Q: A tryptophan on a strand of the target, with a histidine and a phenylalanine on the helix just beyond it, marks this binding site. The target is an ASCH domain-containing protein from unclassified Caudoviricetes, and the binder is an 84-residue minibinder.

Target sequence: MTTHTVKSWSHFYDEIVAGRKMHDMRDMKDRDYKVGDFLDLQRYDNVNGKYTGESALVEITYITSRNTPCAFSSSALDRDYCILSLKLIEDGIDGDEHH

Starting binder: GNGPNDDGEEDGPMPPEVMAAMQKIYAEVEKKMPNGEAAMIKAASKVIADFKKKNPKLAKPSVMVRLKDAMVWAVFLAERKLAQ

Predicted starting complex, target first:
Amino acid sequence: MTTHTVKSWSHFYDEIVAGRKMHDMRDMKDRDYKVGDFLDLQRYDNVNGKYTGESALVEITYITSRNTPCAFSSSALDRDYCILSLKLIEDGIDGDEHH
Amino acid sequence: GNGPNDDGEEDGPMPPEVMAAMQKIYAEVEKKMPNGEAAMIKAASKVIADFKKKNPKLAKPSVMVRLKDAMVWAVFLAERKLAQ
């Protein structure tokens, strides 16, 4: 089990935290994603080009890759890309853990 | 390095051409909703292919991943609507 700290564009981050977007596409060349791993999504304001300081934790529940045929395999997954299926665990994670 | 860099993506604002391509992906998917999933994917894929052809200098892997994610997201939203 690994927690991957990754940039998340505000456009996508906001939909994930709202529970509307339940997936995220990533490049597997950068990370060895596995089912049961977590993403620590760092909200990135792509208009102003900076991190906002907000974060959210999601669990990877399924991984779709080019070796897992689906409707998008020929159109979206033509390289090392994968689609991570996500479950929102918590947002606005506070570093204070003494409770 | 002050933030995570997981895709080799450059920091900075989204280029206008990328933003326009994303908006067109959403529009084309919505337009093809009555024609089903394959038609929606085909229409969005054409937008992405046209973007790459018109903007070869902008068509870096990091940008292409984002356009493809926009396609996946758009089709998912369309399918949720159709299931209601």
């Amino acid at each position: 089990m690994t927690t991957h700290t990754v940039k998340s564009w505000s456009h996508f981050y906001d939909e994930i935290v709202a529970g509307r977007k339940m997936h995220d596409m990533r490049d597997m060349k950068d990370r060895d994603y596995k089912v049961g791993d977590f993403l620590d999504l760092q909200r990135y304001d792509n208009v102003n080009g900076k991190y906002t300081g907000e974060s959210a934790l999601v669990e990877i529940t399924y991984i779709t890759s080019r070796n897992t045929p689906c409707a998008f395999s020929s159109s979206a997954l033509d390289r090392d890309y994968c689609i991570l299926s996500l479950k929102l665990i918590e947002d606005g994670i506070d570093g204070d853990e003494h409770h | 390095g002050n933030g995570p860099n997981d895709d080799g993506e450059e920091d900075g604002p989204m280029p206008p051409e990328v933003m326009a391509a994303m908006q067109k992906i959403y529009a084309e998917v919505e337009k093809k909703m009555p024609n089903g999933e394959a038609a929606m994917i085909k229409a969005a894929s054409k937008v992405i292919a046209d973007f790459k052809k018109k903007n070869p200098k902008l068509a870096k892997p990091s940008v292409m991943v984002r356009l493809k994610d926009a396609m996946v997201w758009a089709v998912f939203l369309a399918e949720r609507k159709l299931a209601q």

How do they fit together?

A: All structures and binding outcomes here come from computational prediction, not measurement. The binder's long opening loop runs past the target's K7, W9 and Y44. Helix 1 meets target H11 and F12, helix 2 meets target F72, and helix 3 lies across target H23, M25 and Y81. Each mutant carries replacements in the binder and is compared with the baseline, the best design so far.

Q: How would you classify the mutant with D69A and F76S: affinity-enhancing, affinity-reducing or neutral?

A: Affinity-reducing, by prediction, with no reliable pose. In helix 3, D69 forms a salt bridge with target K21 and a hydrogen bond with target H23, while F76 only grazes target R20. Alanine can make neither bond, a plausible cause, though the two replacements are not separated.

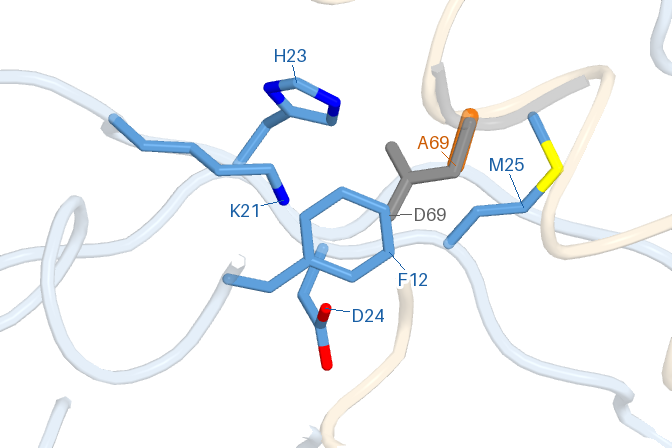
D69A overlaid on the earlier pose near target F12, K21, H23, D24 and M25, with the old side chain gray, the new one orange and target residues blue. The close-ups each come from a single predicted structure, whose polar contacts are dashed; the discussion ignores those that don't recur across predictions.

Q: True or false: E10N changes binding very little.

A: True; predicted binding is about the same. This loop residue trades a faint touch on target K7 for one on target Y44, so its side chain seems to contribute little. Binder R66 gains a salt bridge with target D24, without net benefit. The baseline stays.

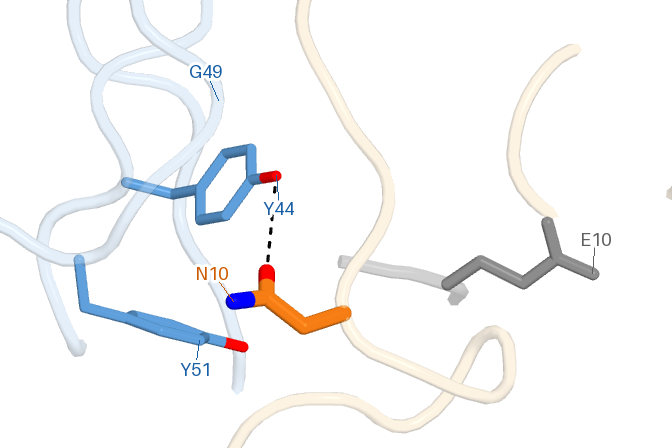
E10N near target Y44, G49 and Y51, with the old binder overlaid on the new pose.

Q: Is it correct that R66N with D69L outperforms the baseline?

A: Incorrect; it is predicted to underperform, and its placement is uncertain. Asparagine shortens the side chain resting on target W9, and leucine cannot supply D69's polar bonds. Both mutants lacking D69 fare worse, though each has a second replacement.

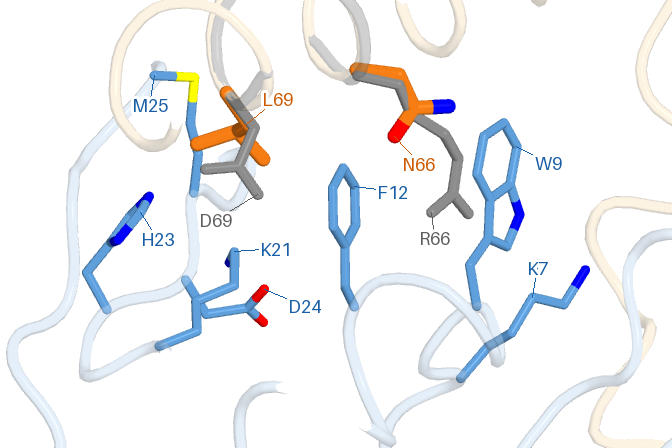
R66N and D69L overlaid on the earlier pose near target W9, F12, K21, H23 and M25.

Q: Would V65Q with W73M be worth keeping?

A: No, predicted binding declines, and no dependable pose emerges. In helix 3, V65 sits against target M25 and Y81, and W73 against target E15, R20, K21 and H23. A polar group in the first patch or a missing ring in the second could be responsible.

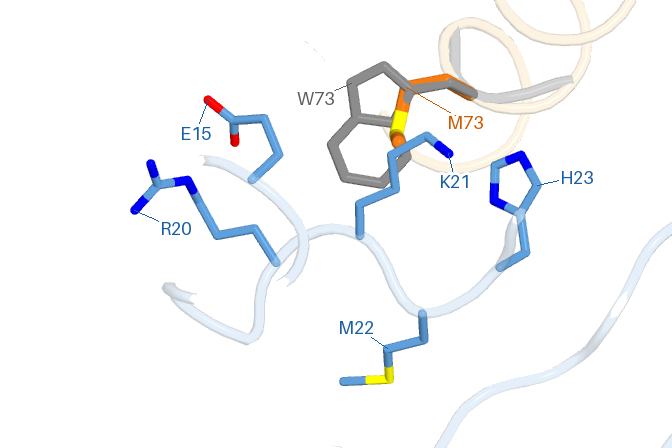
W73M overlaid on the earlier pose near target E15, R20, K21 and H23.

Q: Would S45A bind more weakly or more strongly?

A: Much more strongly, the prediction says, so it becomes the baseline. Serine and alanine both just brush target S75 from helix 2. Elsewhere, binder E9 gains contact with target K7 and P61 loses a hydrogen bond to target Y81. These contacts hardly explain the gain; alanine may stabilize the helix.

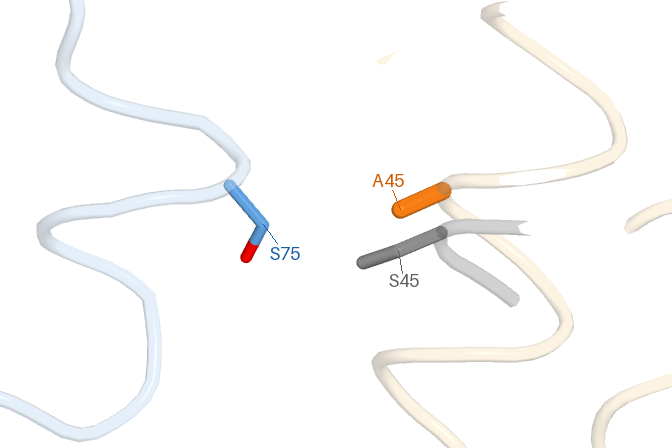
S45A beside target S75.

Q: My colleague thinks M71W binds more poorly than the baseline. Do you agree?

A: Yes, the prediction sides with your colleague. M71 in helix 3 nestles against target F72, S75 and A76, and tryptophan loses S75. Despite new contacts from binder K68 and A70, a flexible methionine seems to fit better than a broad, rigid ring.

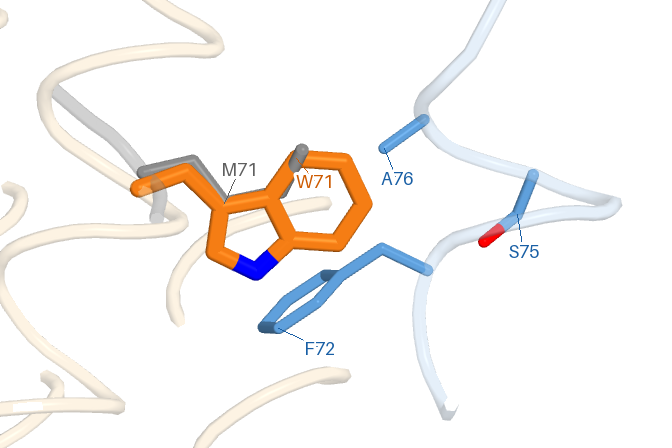
M71W among target F72, S75 and A76.

Q: How would you classify F76I?

A: Affinity-enhancing, as modelled, and it is carried forward. The residue's light touch moves from target R20 to H23. Binder R80 gains a hydrogen bond to the backbone of target R20, and D6 a salt bridge with target R31. The smaller side chain may let the end of helix 3 settle closer.

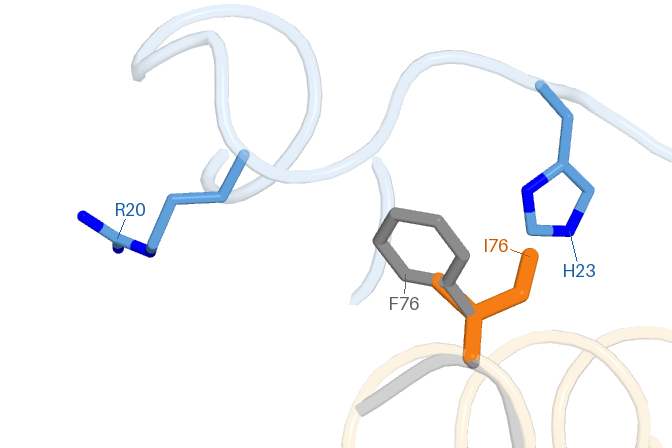
F76I near target R20 and H23.

Q: True or false: A45E makes little difference.

A: False; predicted binding deteriorates. Glutamate still only skims target S75, while binder M71 loses contact with that serine and V72 with target I83. A longer, charged side chain may disturb the neighboring packing.

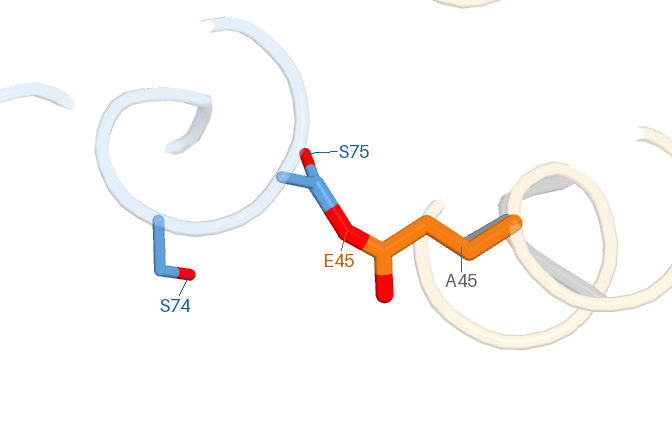
A45E near target S74 and S75.

Q: Is it correct that D11N with W73F outperforms the baseline?

A: Correct, according to the prediction, and both join the baseline. In the loop, N11 holds target K7 by a hydrogen bond instead of a salt bridge. F73 keeps tryptophan's contacts with target E15, R20, K21 and H23, so a smaller ring appears sufficient. Binder P61 also regains its bond to target Y81. Neither replacement can be credited alone.

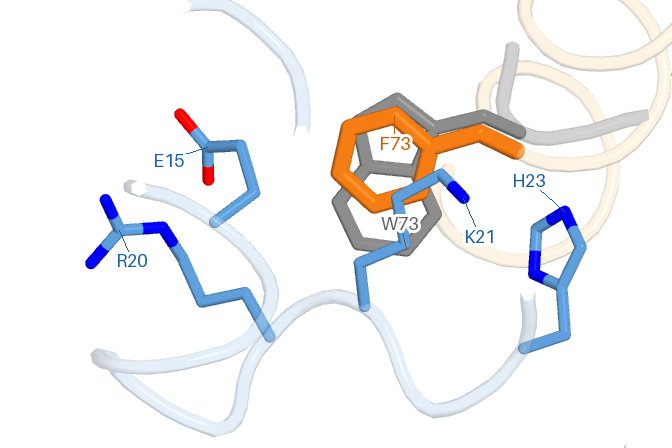
W73F among target E15, R20, K21 and H23.

Q: Would P13Q with F73L be worth adopting?

A: No, predicted binding falls sharply, leaving no trustworthy pose. P13 rests on target G49 and probably stiffens the loop, while leucine removes the flat ring at 73. As with W73M, a nonaromatic residue there accompanies a decline, but the partner replacement could be the cause.

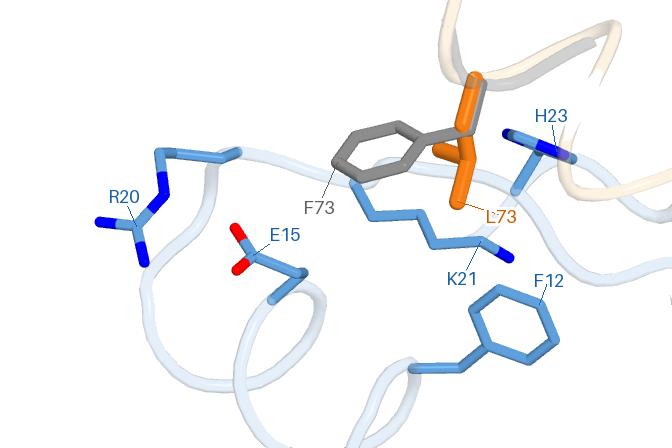
F73L overlaid on the earlier pose near target F12, E15, R20, K21 and H23.

Q: Would E10W with M22F bind more weakly or more strongly?

A: More weakly, in the prediction. Position 10 keeps its backbone hydrogen bond to target K7, and F22 in helix 1 adds target W9 to its contacts with H11 and F12. However, binder P4 loses target T5, Q42 and Y51. The added bulk at either position may displace the start of the loop.

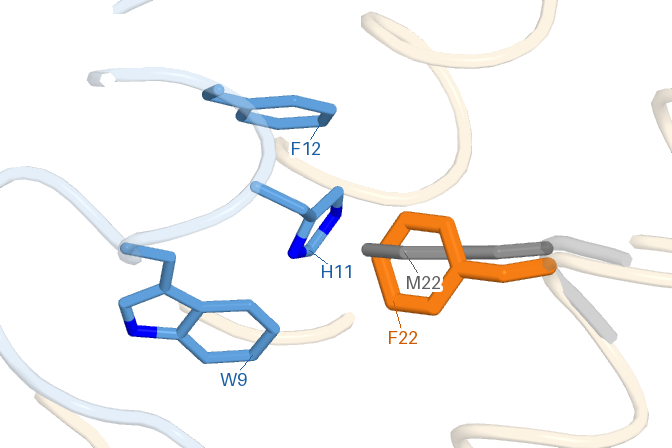
M22F beside target W9, H11 and F12.

Q: My colleague expects G12I to bind more poorly. Is that so?

A: Yes, it is predicted to bind far more poorly. The backbone of G12 hydrogen-bonds to target Y44; isoleucine loses that bond and scarcely reaches target N46. Binder D7 also loses its salt bridge with target R31. Glycine probably allows a loop shape that a branched residue cannot adopt.

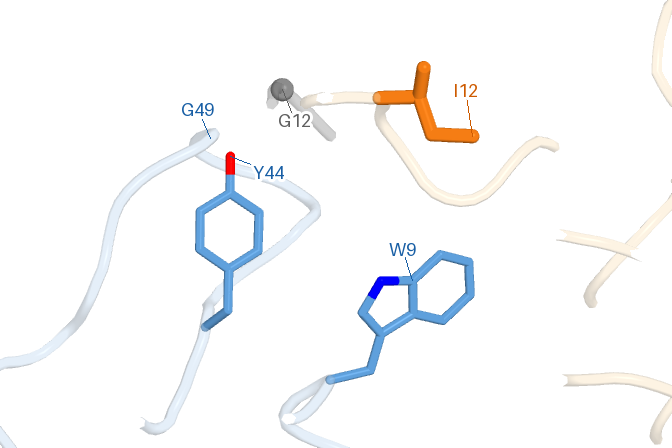
G12I near target W9, Y44 and G49.

Q: How would you classify E10Y with K68H?

A: Computed to be affinity-reducing. Y10 keeps the backbone bond to target K7 and adds contact with target W9. In helix 3, H68 gains a hydrogen bond to the backbone of target S75 but gives up lysine's salt bridge with target D78 and packing on Y81. Histidine is shorter and mostly uncharged, which could explain the decline, though Y10 may contribute.

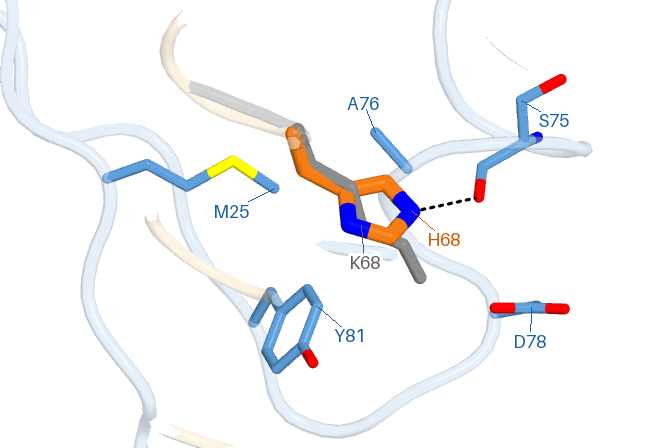
K68H near target M25, S75, A76, D78 and Y81.

Q: True or false: V65Y leaves binding much as it is.

A: False; predicted binding deteriorates greatly. V65 fits against target M25, R26 and Y81. Tyrosine loses R26 and reaches target D78, hydrogen-bonding to its backbone, while binder P61 loses target R79. Together with V65Q, this suggests a spot suited to a compact nonpolar residue.

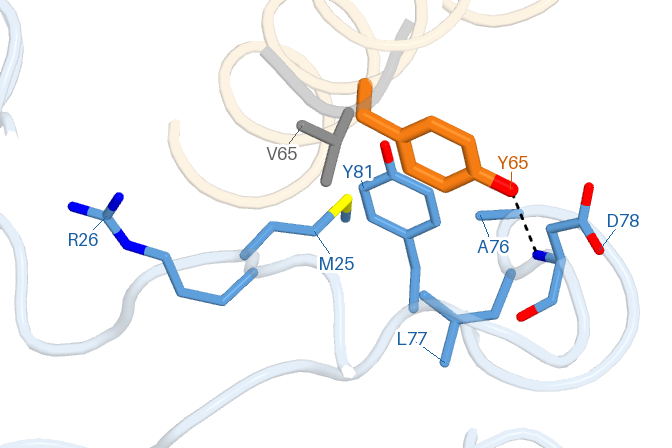
V65Y near target M25, R26, D78 and Y81.

Q: Is it correct that V72Y outperforms the baseline?

A: Incorrect; it underperforms by a wide margin in the prediction. Binder V72 sits among target H23, F72 and I83. With tyrosine the binder shifts, the new ring lands on target E90 and I93, and helix 1 loses contacts with target H11 and F12. The original pocket probably lacks room for the ring.

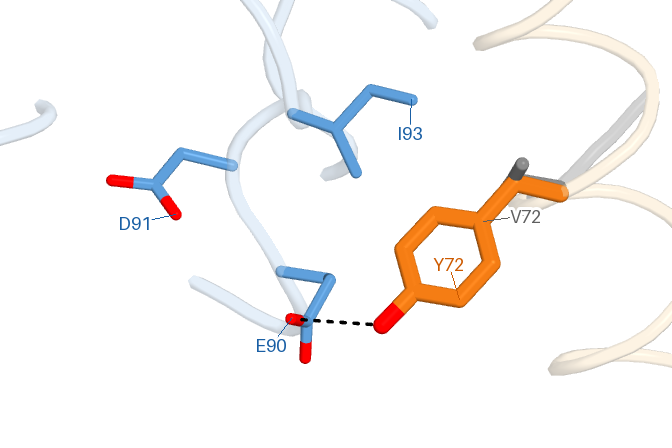
V72Y near target E90, D91 and I93, with the old binder overlaid on the new pose.

Q: Would P61A be worth keeping?

A: No, predicted binding declines steeply. P61, early in helix 3, lies against target R79 and hydrogen-bonds through its backbone to target Y81. Alanine only brushes target D27 and Y81, and a new bond from binder P4 to target Y51 does not compensate. Proline's rigid ring may hold the backbone in position.

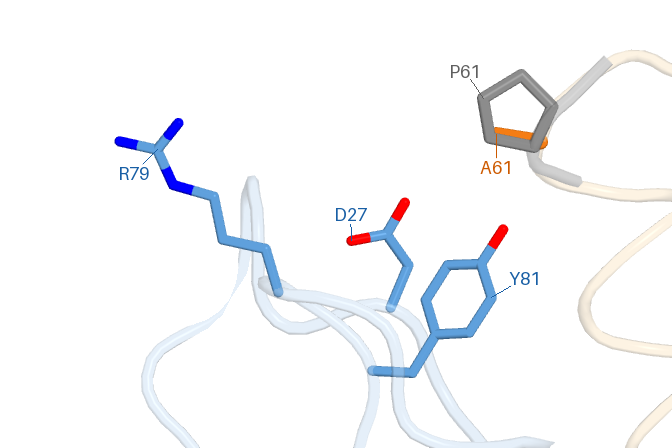
P61A near target D27, R79 and Y81.

Q: Would D7W bind more weakly or more strongly?

A: More weakly, as computed. D7 in the loop forms a salt bridge with target R31, despite lying near the like charge of target D30. Tryptophan makes only glancing contact with target T5 and R31. The lost attraction seems to outweigh any relief from repulsion.

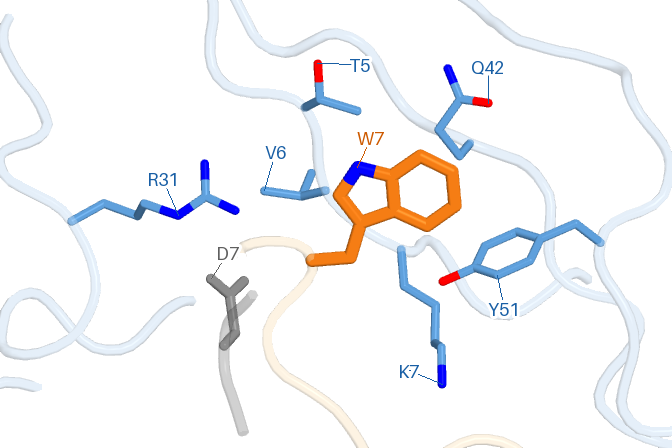
D7W near target T5, K7 and R31, with the old binder overlaid on the new pose.

Q: My colleague suspects A45L binds more poorly. What is your view?

A: The prediction agrees. Leucine packs properly against target S75, yet binder Y26 loses its hydrogen bond and packing with target H11. Since alanine beats serine, glutamate and leucine, this position seems to favor a small, helix-friendly residue over extra contact.

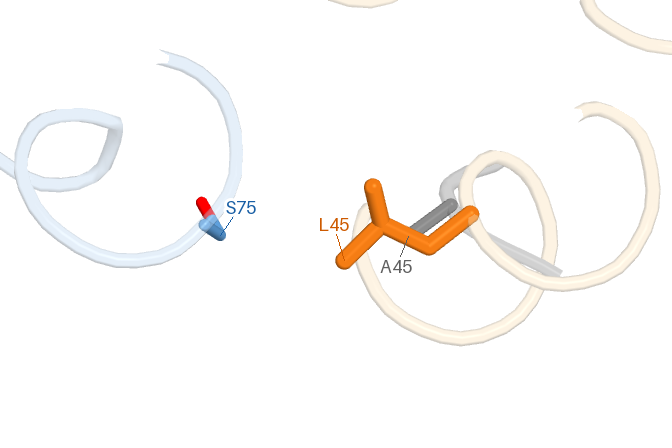
A45L beside target S75.

Q: How would you classify I41A?

A: Strongly affinity-reducing, by prediction. I41 in helix 2 covers target A71 and F72, whereas alanine makes no lasting contact. The loop also loses contacts with target V6 and D30. The exposed phenylalanine likely needs a sizable hydrophobic partner.

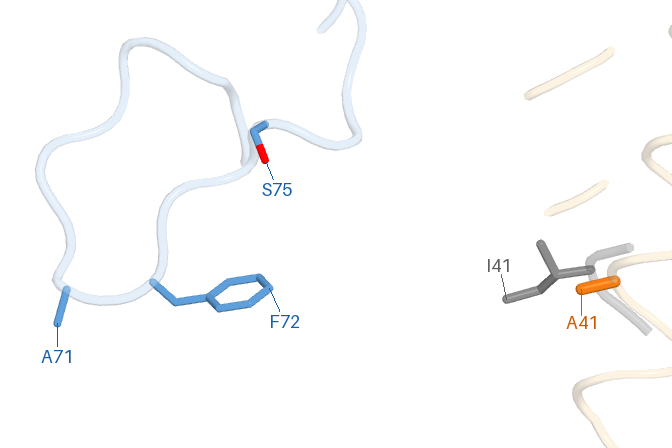
I41A near target A71, F72 and S75.

Q: Which design is best overall?

A: The one carrying S45A, F76I, D11N and W73F. It is predicted to bind far better than the start, with a confidently modelled interface.

Final binder: GNGPNDDGEENGPMPPEVMAAMQKIYAEVEKKMPNGEAAMIKAAAKVIADFKKKNPKLAKPSVMVRLKDAMVFAVILAERKLAQ

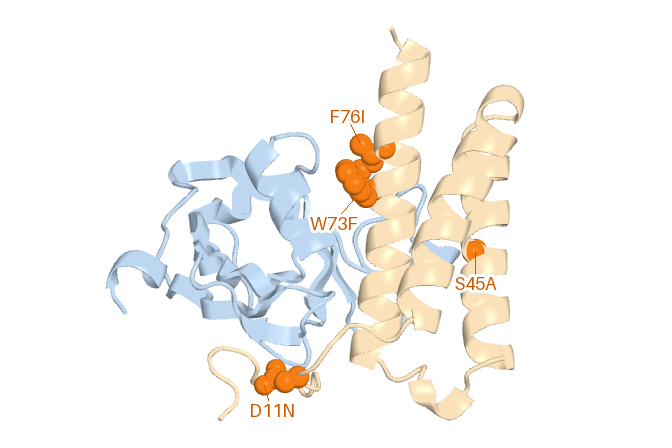
The final complex, with the target pale blue, the binder pale orange and side chains that differ from the start as orange spheres.

Q: What does this target want from a binder?

A: The predictions favor closely fitted nonpolar side chains on the binder: compact valines at 65 and 72, flexible methionine at 71, and isoleucine at 41 against target F72. Alanine suits position 45, and isoleucine suits 76 better than phenylalanine.

They also favor residues that shape the backbone, G12 and P61, which bond to target Y44 and Y81, and an acidic residue at 7 facing target R31. With less certainty, since these change only in paired replacements, they favor an aromatic ring at 73, D69 facing target K21 and H23, and K68 facing target D78.

The main things to avoid are bulky rings at 65, 71 and 72, larger side chains at 12 and 45, and alanine at 41 or 61. In these predictions, a new contact often fails to pay for the ones it displaces.